Changing a nanobody against the Gene 1 protein of Mycobacterium phage L5

Target, the Gene 1 protein: MHGTRSSAHWSTQPGKFDVLNLRMTFESSSAYEIPDLRPTDFVPAYLAAWNMPRHRDYAAKNGGALHFFLDDYRFETAWSSPERLLDRVKQVGAALTPDFSLWTNMPKAAQLWNVYRSRWCGAYWQSEGIEVIPTACWATPDTFDFCFDGIPMGSTVAISSMGIRSSKVDQELFRYGLRELIDRTQPQLLLAYGQLRHCDDMDLPEVREYPTYWDRRRKWVTADGRPGK

Starting nanobody, numbered sequentially along its chain: QVQLVESGGGMVQPGGSLRLSCAASGFLLEDQIMSWVRRAPGKGPEWVSTIFDGDGYTYYADSVKGRFTISRDNAKNTLYLQMNSLKPEDTALYYCARYVYYSGSGSGPDYWGQGTQVTVSS

Modelled complex:
Amino acid sequence: MHGTRSSAHWSTQPGKFDVLNLRMTFESSSAYEIPDLRPTDFVPAYLAAWNMPRHRDYAAKNGGALHFFLDDYRFETAWSSPERLLDRVKQVGAALTPDFSLWTNMPKAAQLWNVYRSRWCGAYWQSEGIEVIPTACWATPDTFDFCFDGIPMGSTVAISSMGIRSSKVDQELFRYGLRELIDRTQPQLLLAYGQLRHCDDMDLPEVREYPTYWDRRRKWVTADGRPGK
Amino acid sequence: QVQLVESGGGMVQPGGSLRLSCAASGFLLEDQIMSWVRRAPGKGPEWVSTIFDGDGYTYYADSVKGRFTISRDNAKNTLYLQMNSLKPEDTALYYCARYVYYSGSGSGPDYWGQGTQVTVSS
Repeated sequence: MHGTRSSAHWSTQPGKFDVLNLRMTFESSSAYEIPDLRPTDFVPAYLAAWNMPRHRDYAAKNGGALHFFLDDYRFETAWSSPERLLDRVKQVGAALTPDFSLWTNMPKAAQLWNVYRSRWCGAYWQSEGIEVIPTACWATPDTFDFCFDGIPMGSTVAISSMGIRSSKVDQELFRYGLRELIDRTQPQLLLAYGQLRHCDDMDLPEVREYPTYWDRRRKWVTADGRPGK
Repeated sequence: QVQLVESGGGMVQPGGSLRLSCAASGFLLEDQIMSWVRRAPGKGPEWVSTIFDGDGYTYYADSVKGRFTISRDNAKNTLYLQMNSLKPEDTALYYCARYVYYSGSGSGPDYWGQGTQVTVSS
């Protein structure tokens, strides 16, 4: 897919003020024109946080991918400075799409915009030869009108387990969206950041779990309770 | 401006009933996850019941299941908690709360009111 590079009809000034990244747009089958991603069967050996240089170095050498399971402000530059940060993504060679937040108290327009930005980053990276794994995010069922747009059929798809913790509200909302994701996109494999608990009774595709930052810190402690190196 | 105003609390004998109301302004209740949370003296907040946006599925804490009913009236933009077979351990300050959710982080309250006191004693 190729983006359009003309800013003449989208901006009052060349390039400098293109905060919407309209210098590039990508093909879409969505009613909201959210970019389509190509499917992948890639399975990373390791997930490296966008903002952790040593983790990125390790992922680059060991068949890993970038992840964005961070507070949104920490990866805003993937959107606001996409060409400048492209080398960071190319260093690793594979990335999840950024999971810009879809909080239920955000205006609908902001939720839609965040889905657009996620897929736009993915489509841009795919146009540059990077291996891209869609990250699926949702809120309440009213977000299902758009939140899975651009996720291809039969792909490896990433999710966070952080939305399915101990509360009954979390469990019901997470499971509903996960069911919807599976029904609509039929993932061949789910990558889960953290442990995917409270889903044992669901008919899931194959799931691969990846340790969170805190999971890694717990493994750092020795068997006798003393900190390791 | 989001506001939640609880009412309907009071003193009641064990086995009695009360109906709590929560008037919402600044948003539509039918578009949001709404919960009742209570705080007993000397204790932290305890989740009581939740009603989901849209279809309005309801969930209850085990301690109140079968005795309490959460509901909403979309036309009046008002949330209710019908409390039957009240027990002394139901004594608490009851809050109406708007919850937020995101699959990447889970749920939590973003607004609640001042609460309405329920006291169950002889």

All structures and outcomes here are computed predictions that no measurement has verified.

The first design makes the binder changes D53→Y and G104→Y. In the starting baseline, D53 in CDR2 hydrogen-bonds to target T140 near the like-charged D142, while G104 in CDR3 grazes target S160, M162 and G163. The predicted interface is about equal to the baseline's. Y53 packs against target T140 and P141, and Y104 against target F69 and S160, but contacts lost elsewhere may offset these gains. Neither change is kept.

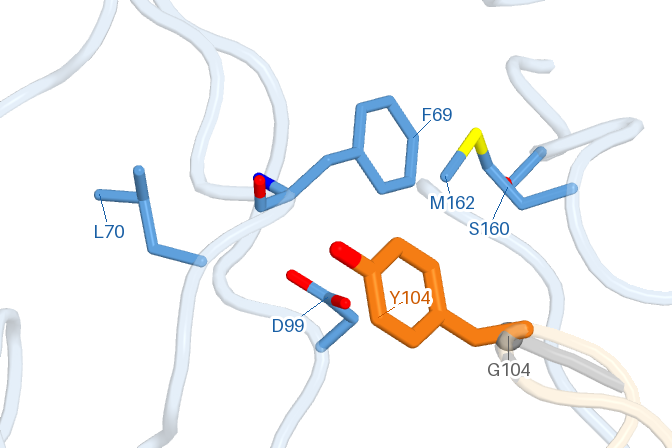
G104→Y, with the old residue gray, the new one orange, and target residues including F69 and S160 blue. The close-ups each come from a single predicted structure, whose polar contacts are dashed; the description keeps to bonds found in a majority of the models.

Y102→S shrinks a CDR3 residue that hydrogen-bonds to the backbone of target D99 and lies against target S101, L102, W103 and C137. Once it is introduced, the binder is predicted to become weaker. No reliable pose emerges, suggesting that the ring helps seat this baseline, and Y102 stays.

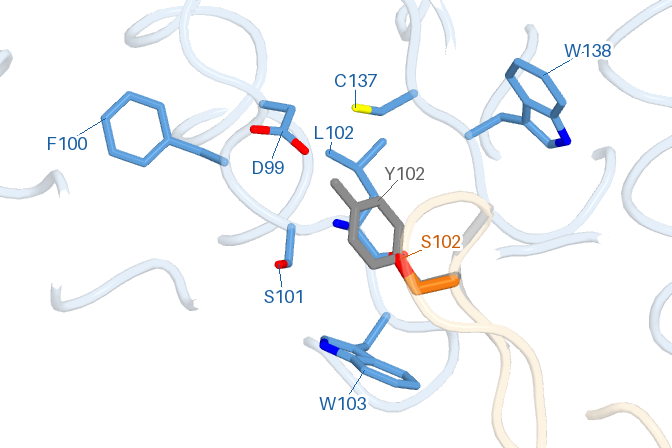
Y102→S beside target D99, W103 and C137.

G104→S adds a small side chain where glycine skims target S160, M162 and G163. The computed verdict is an equivalent binder, so the baseline stands. Serine also reaches target F69, D99 and C137, probably too lightly to matter.

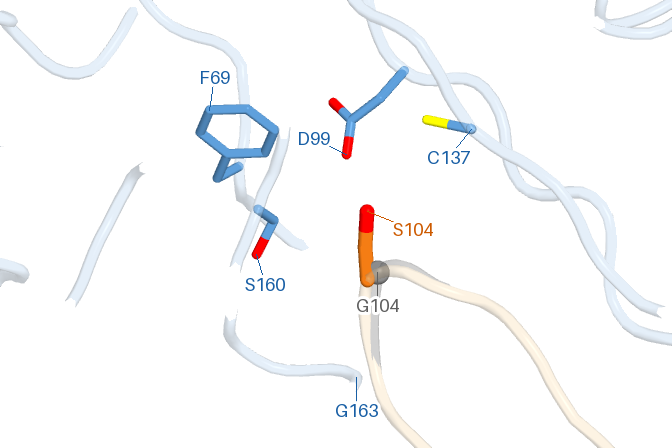
G104→S beside target F69, D99 and C137.

S105→T adds a methyl group to a CDR3 residue resting on target W103. The modelled interface is worse than the baseline's, and serine stays. Threonine retains that contact and adds a backbone hydrogen bond to target R165, but binder T50 and Y101 lose packing on target V169 and D170. Its branched side chain may shift the loop.

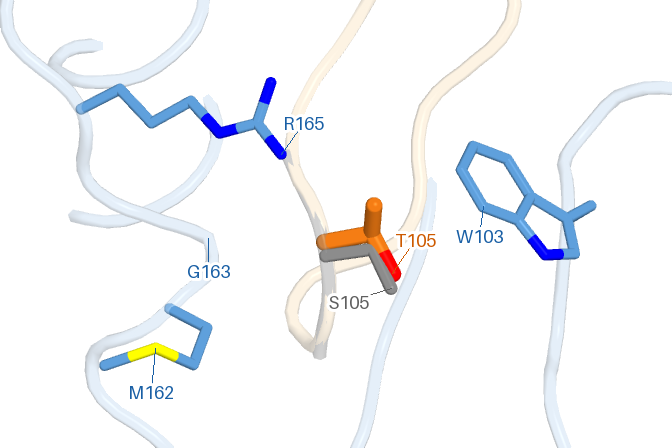
S105→T beside target W103 and R165.

V100→I and S107→Y come together in CDR3, where V100 packs against target W103 and N105 and S107 hydrogen-bonds to target D170. With both introduced, the binder is predicted to become far weaker, and both are dropped. Its placement is uncertain. Added bulk may crowd the interface, though neither change can be blamed alone.

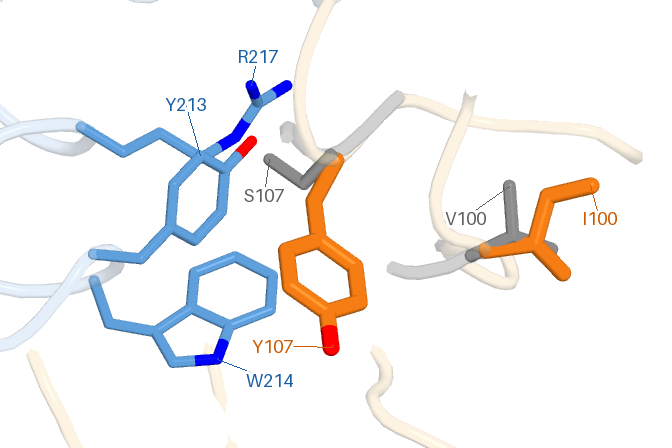
S107→Y and V100→I near target Y213, W214 and R217, with the old binder laid onto the new pose.

The next design pairs D53→P, at the contact with target T140, with G104→S, near target S160. The predicted verdict is an improved binder, which becomes the baseline. P53 packs against T140 without the hydrogen bond. Since G104→S alone is neutral, proline probably drives the gain. It may stiffen CDR2 as well as relieve repulsion from target D142, since the Y53 design also removes the charge without benefit.

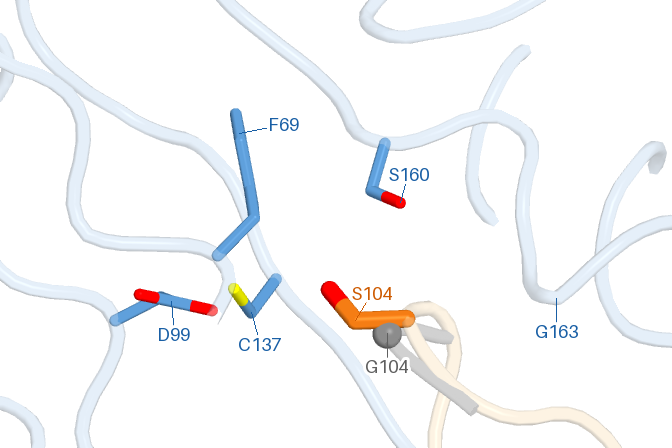
G104→S beside target F69, S160 and G163.

I33→V trims a CDR1 contact with target T140, while Y101→L replaces a CDR3 ring that touches target A139 and L173 and hydrogen-bonds to the backbone of target F174. The predicted interface is worse than that of the baseline, which stands. L101 keeps its backbone bonds to target T104 but loses the bond to F174, and V33 scarcely reaches T140. Either loss could matter.

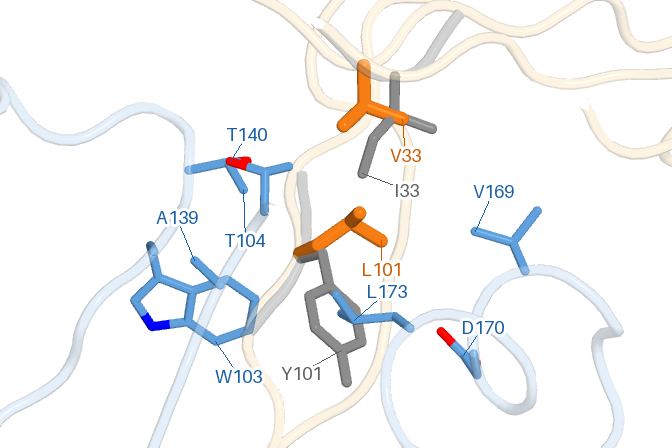
Y101→L and I33→V beside target T104, T140 and L173.

S105→Y puts a ring where serine meets target W103. Once it is introduced, the binder is expected to be neither tighter nor weaker, and serine stays. Tyrosine makes the same contacts with target W103 and R165 as threonine, so neither these nor size explain threonine's penalty.

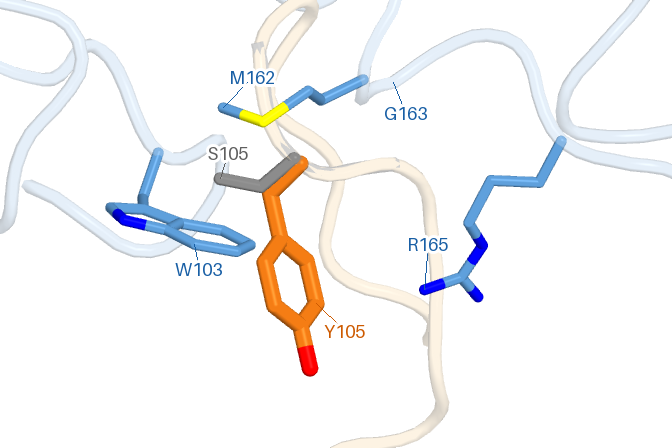
S105→Y beside target W103 and R165.

F52→I replaces a CDR2 ring lying against target E172 and L173. The computed verdict is a slightly improved binder, and the change is kept. Isoleucine touches target P141 and L173, perhaps a better nonpolar match than one involving a charged glutamate.

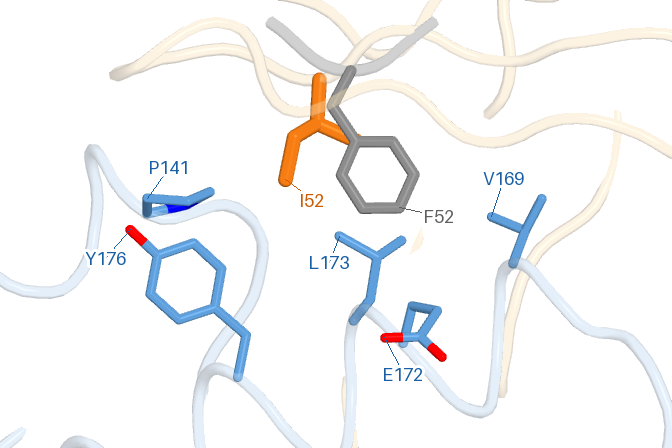
F52→I beside target P141, E172 and L173.

I33→V now comes alone, shortening the side chain that rests on target T140. The modelled interface is worse than the baseline's, so isoleucine stays. Valine only brushes target T140, V169 and L173, suggesting that this baseline needs the extra reach.

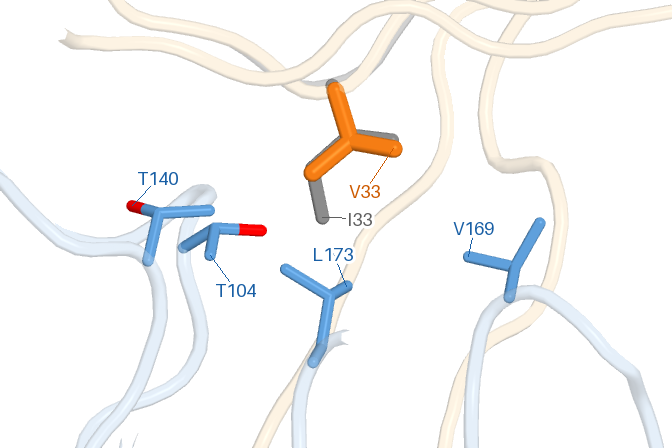
I33→V beside target T140, V169 and L173.

S107→G alters a residue that hydrogen-bonds to target D170 through both side chain and backbone. With glycine introduced, the binder is predicted to become slightly tighter, making this the baseline. The backbone bond survives, and binder Y99 now bonds to D170 and packs against target V169, possibly using room that serine vacates.

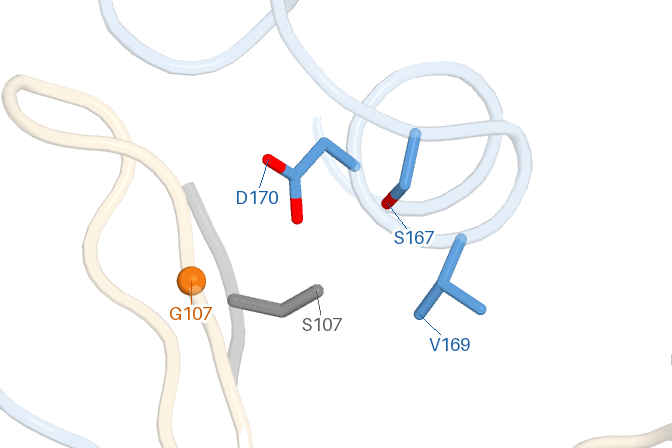
S107→G beside target S167, V169 and D170.

I52→R brings a charge to the contact with target P141 and L173. The predicted verdict is an equivalent binder, and isoleucine stays. Arginine lies against target Y176 instead, while binder Y57 loses its packing there, so the exchanges may cancel.

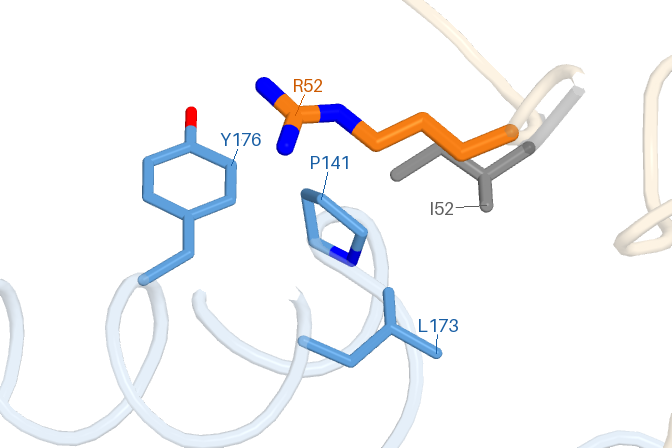
I52→R beside target P141, L173 and Y176.

D55→F changes a CDR2 residue with no lasting target contact. The computed interface is about equal to that of the baseline, which stands. Phenylalanine only grazes target Y176, probably burying little surface, and a new salt bridge between binder D62 and target K168 brings no evident gain.

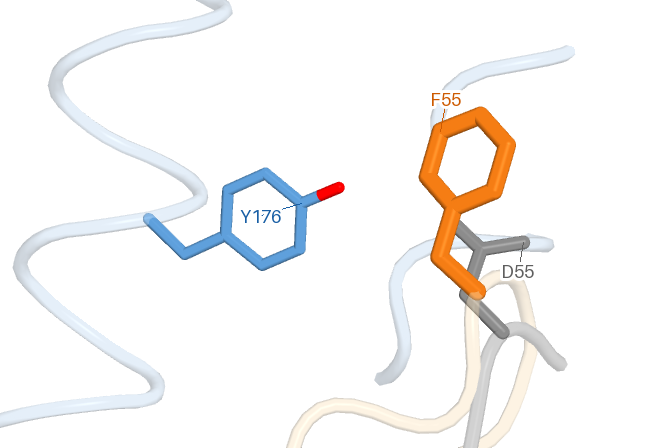
D55→F beside target Y176.

I33→Y and S103→L enlarge two residues. I33 touches target T104, T140 and L173, while S103 in CDR3 forms backbone hydrogen bonds with target W138 and G163 and bonds its hydroxyl to the W138 backbone. Once both are introduced, the binder is predicted to become far weaker, and neither is kept. No dependable pose remains. Crowding at either site, or the missing hydroxyl, could be responsible.

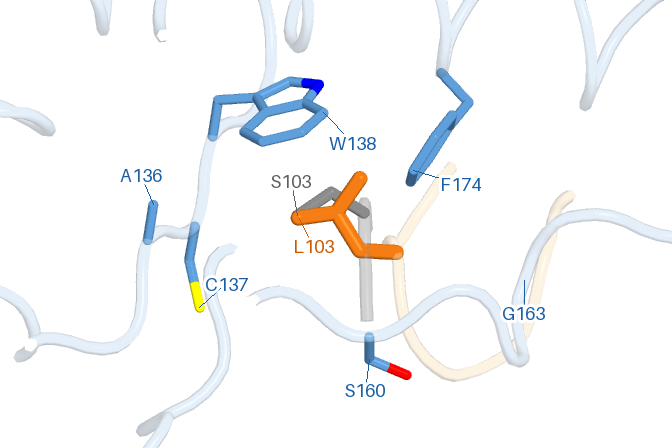
S103→L beside target W138 and G163.

L29→V and E30→R, at CDR1 positions without steady target contacts, accompany Y102→S, which removes the ring contacting target D99, S101, L102, W103 and C137. The computed verdict is a slightly improved binder, and all three enter the baseline. S102 touches only target W103, while V29 and R30 still make no steady contact. The contacts explain neither the gain nor the contrast with Y102→S alone in the starting design.

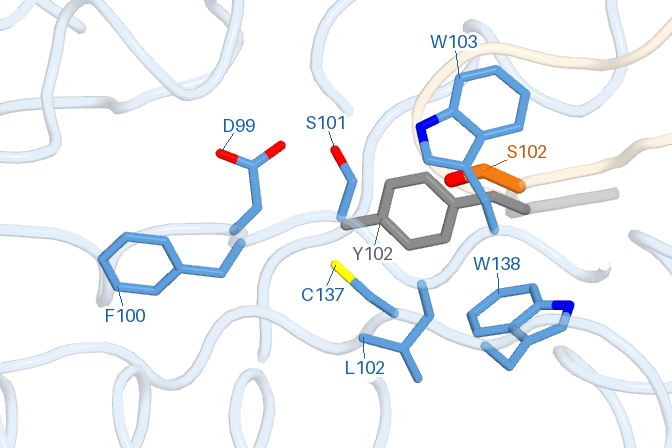
Y102→S beside target D99, W103 and C137.

I33→V returns on this baseline, where isoleucine packs against target T104 and T140. The predicted interface is about equal to the baseline's, and isoleucine stays. Valine keeps only T104, but binder I52 now reaches target T140, which may compensate.

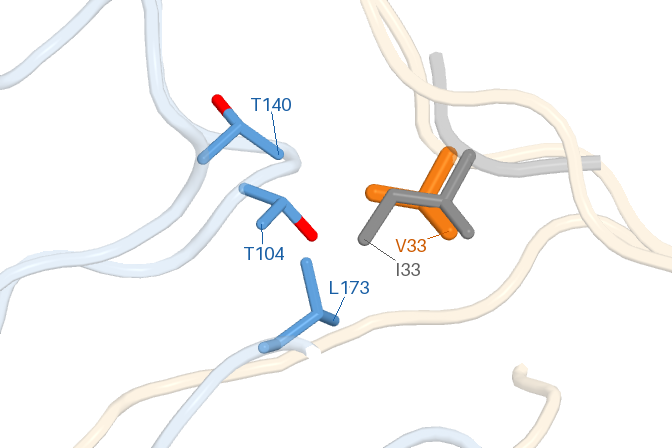
I33→V beside target T104, T140 and L173.

The best design carries L29→V, E30→R, F52→I, D53→P, Y102→S, G104→S and S107→G, and is predicted to bind far better than the start.

Its sequence is: QVQLVESGGGMVQPGGSLRLSCAASGFLVRDQIMSWVRRAPGKGPEWVSTIIPGDGYTYYADSVKGRFTISRDNAKNTLYLQMNSLKPEDTALYYCARYVYSSSSGGGPDYWGQGTQVTVSS

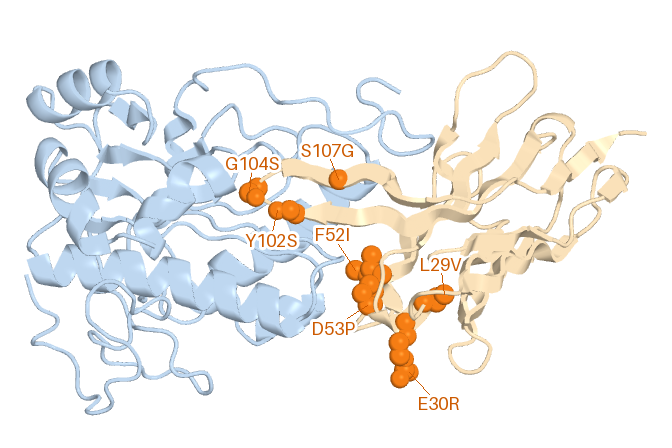
The final complex, with the target pale blue, the binder pale orange and side chains that differ from the start as orange spheres.

The predictions favor a binder whose CDR3 pairs with the target backbone, through Y101 at target T104 and S103 at target W138 and G163. Around these, they favor valine at 100 and serine at 105 against target W103, and glycine at 107, with binder Y99 reaching target D170. Position 104 appears tolerant, and the need for a ring at 102 depends on the rest of the binder. In CDR1 and CDR2, they favor moderately sized nonpolar residues, I33, I52 and P53, over target T140, P141 and L173. They disfavor threonine at 105, valine at 33 in some backgrounds, and bulkier pairs at 100 and 107 or at 33 and 103.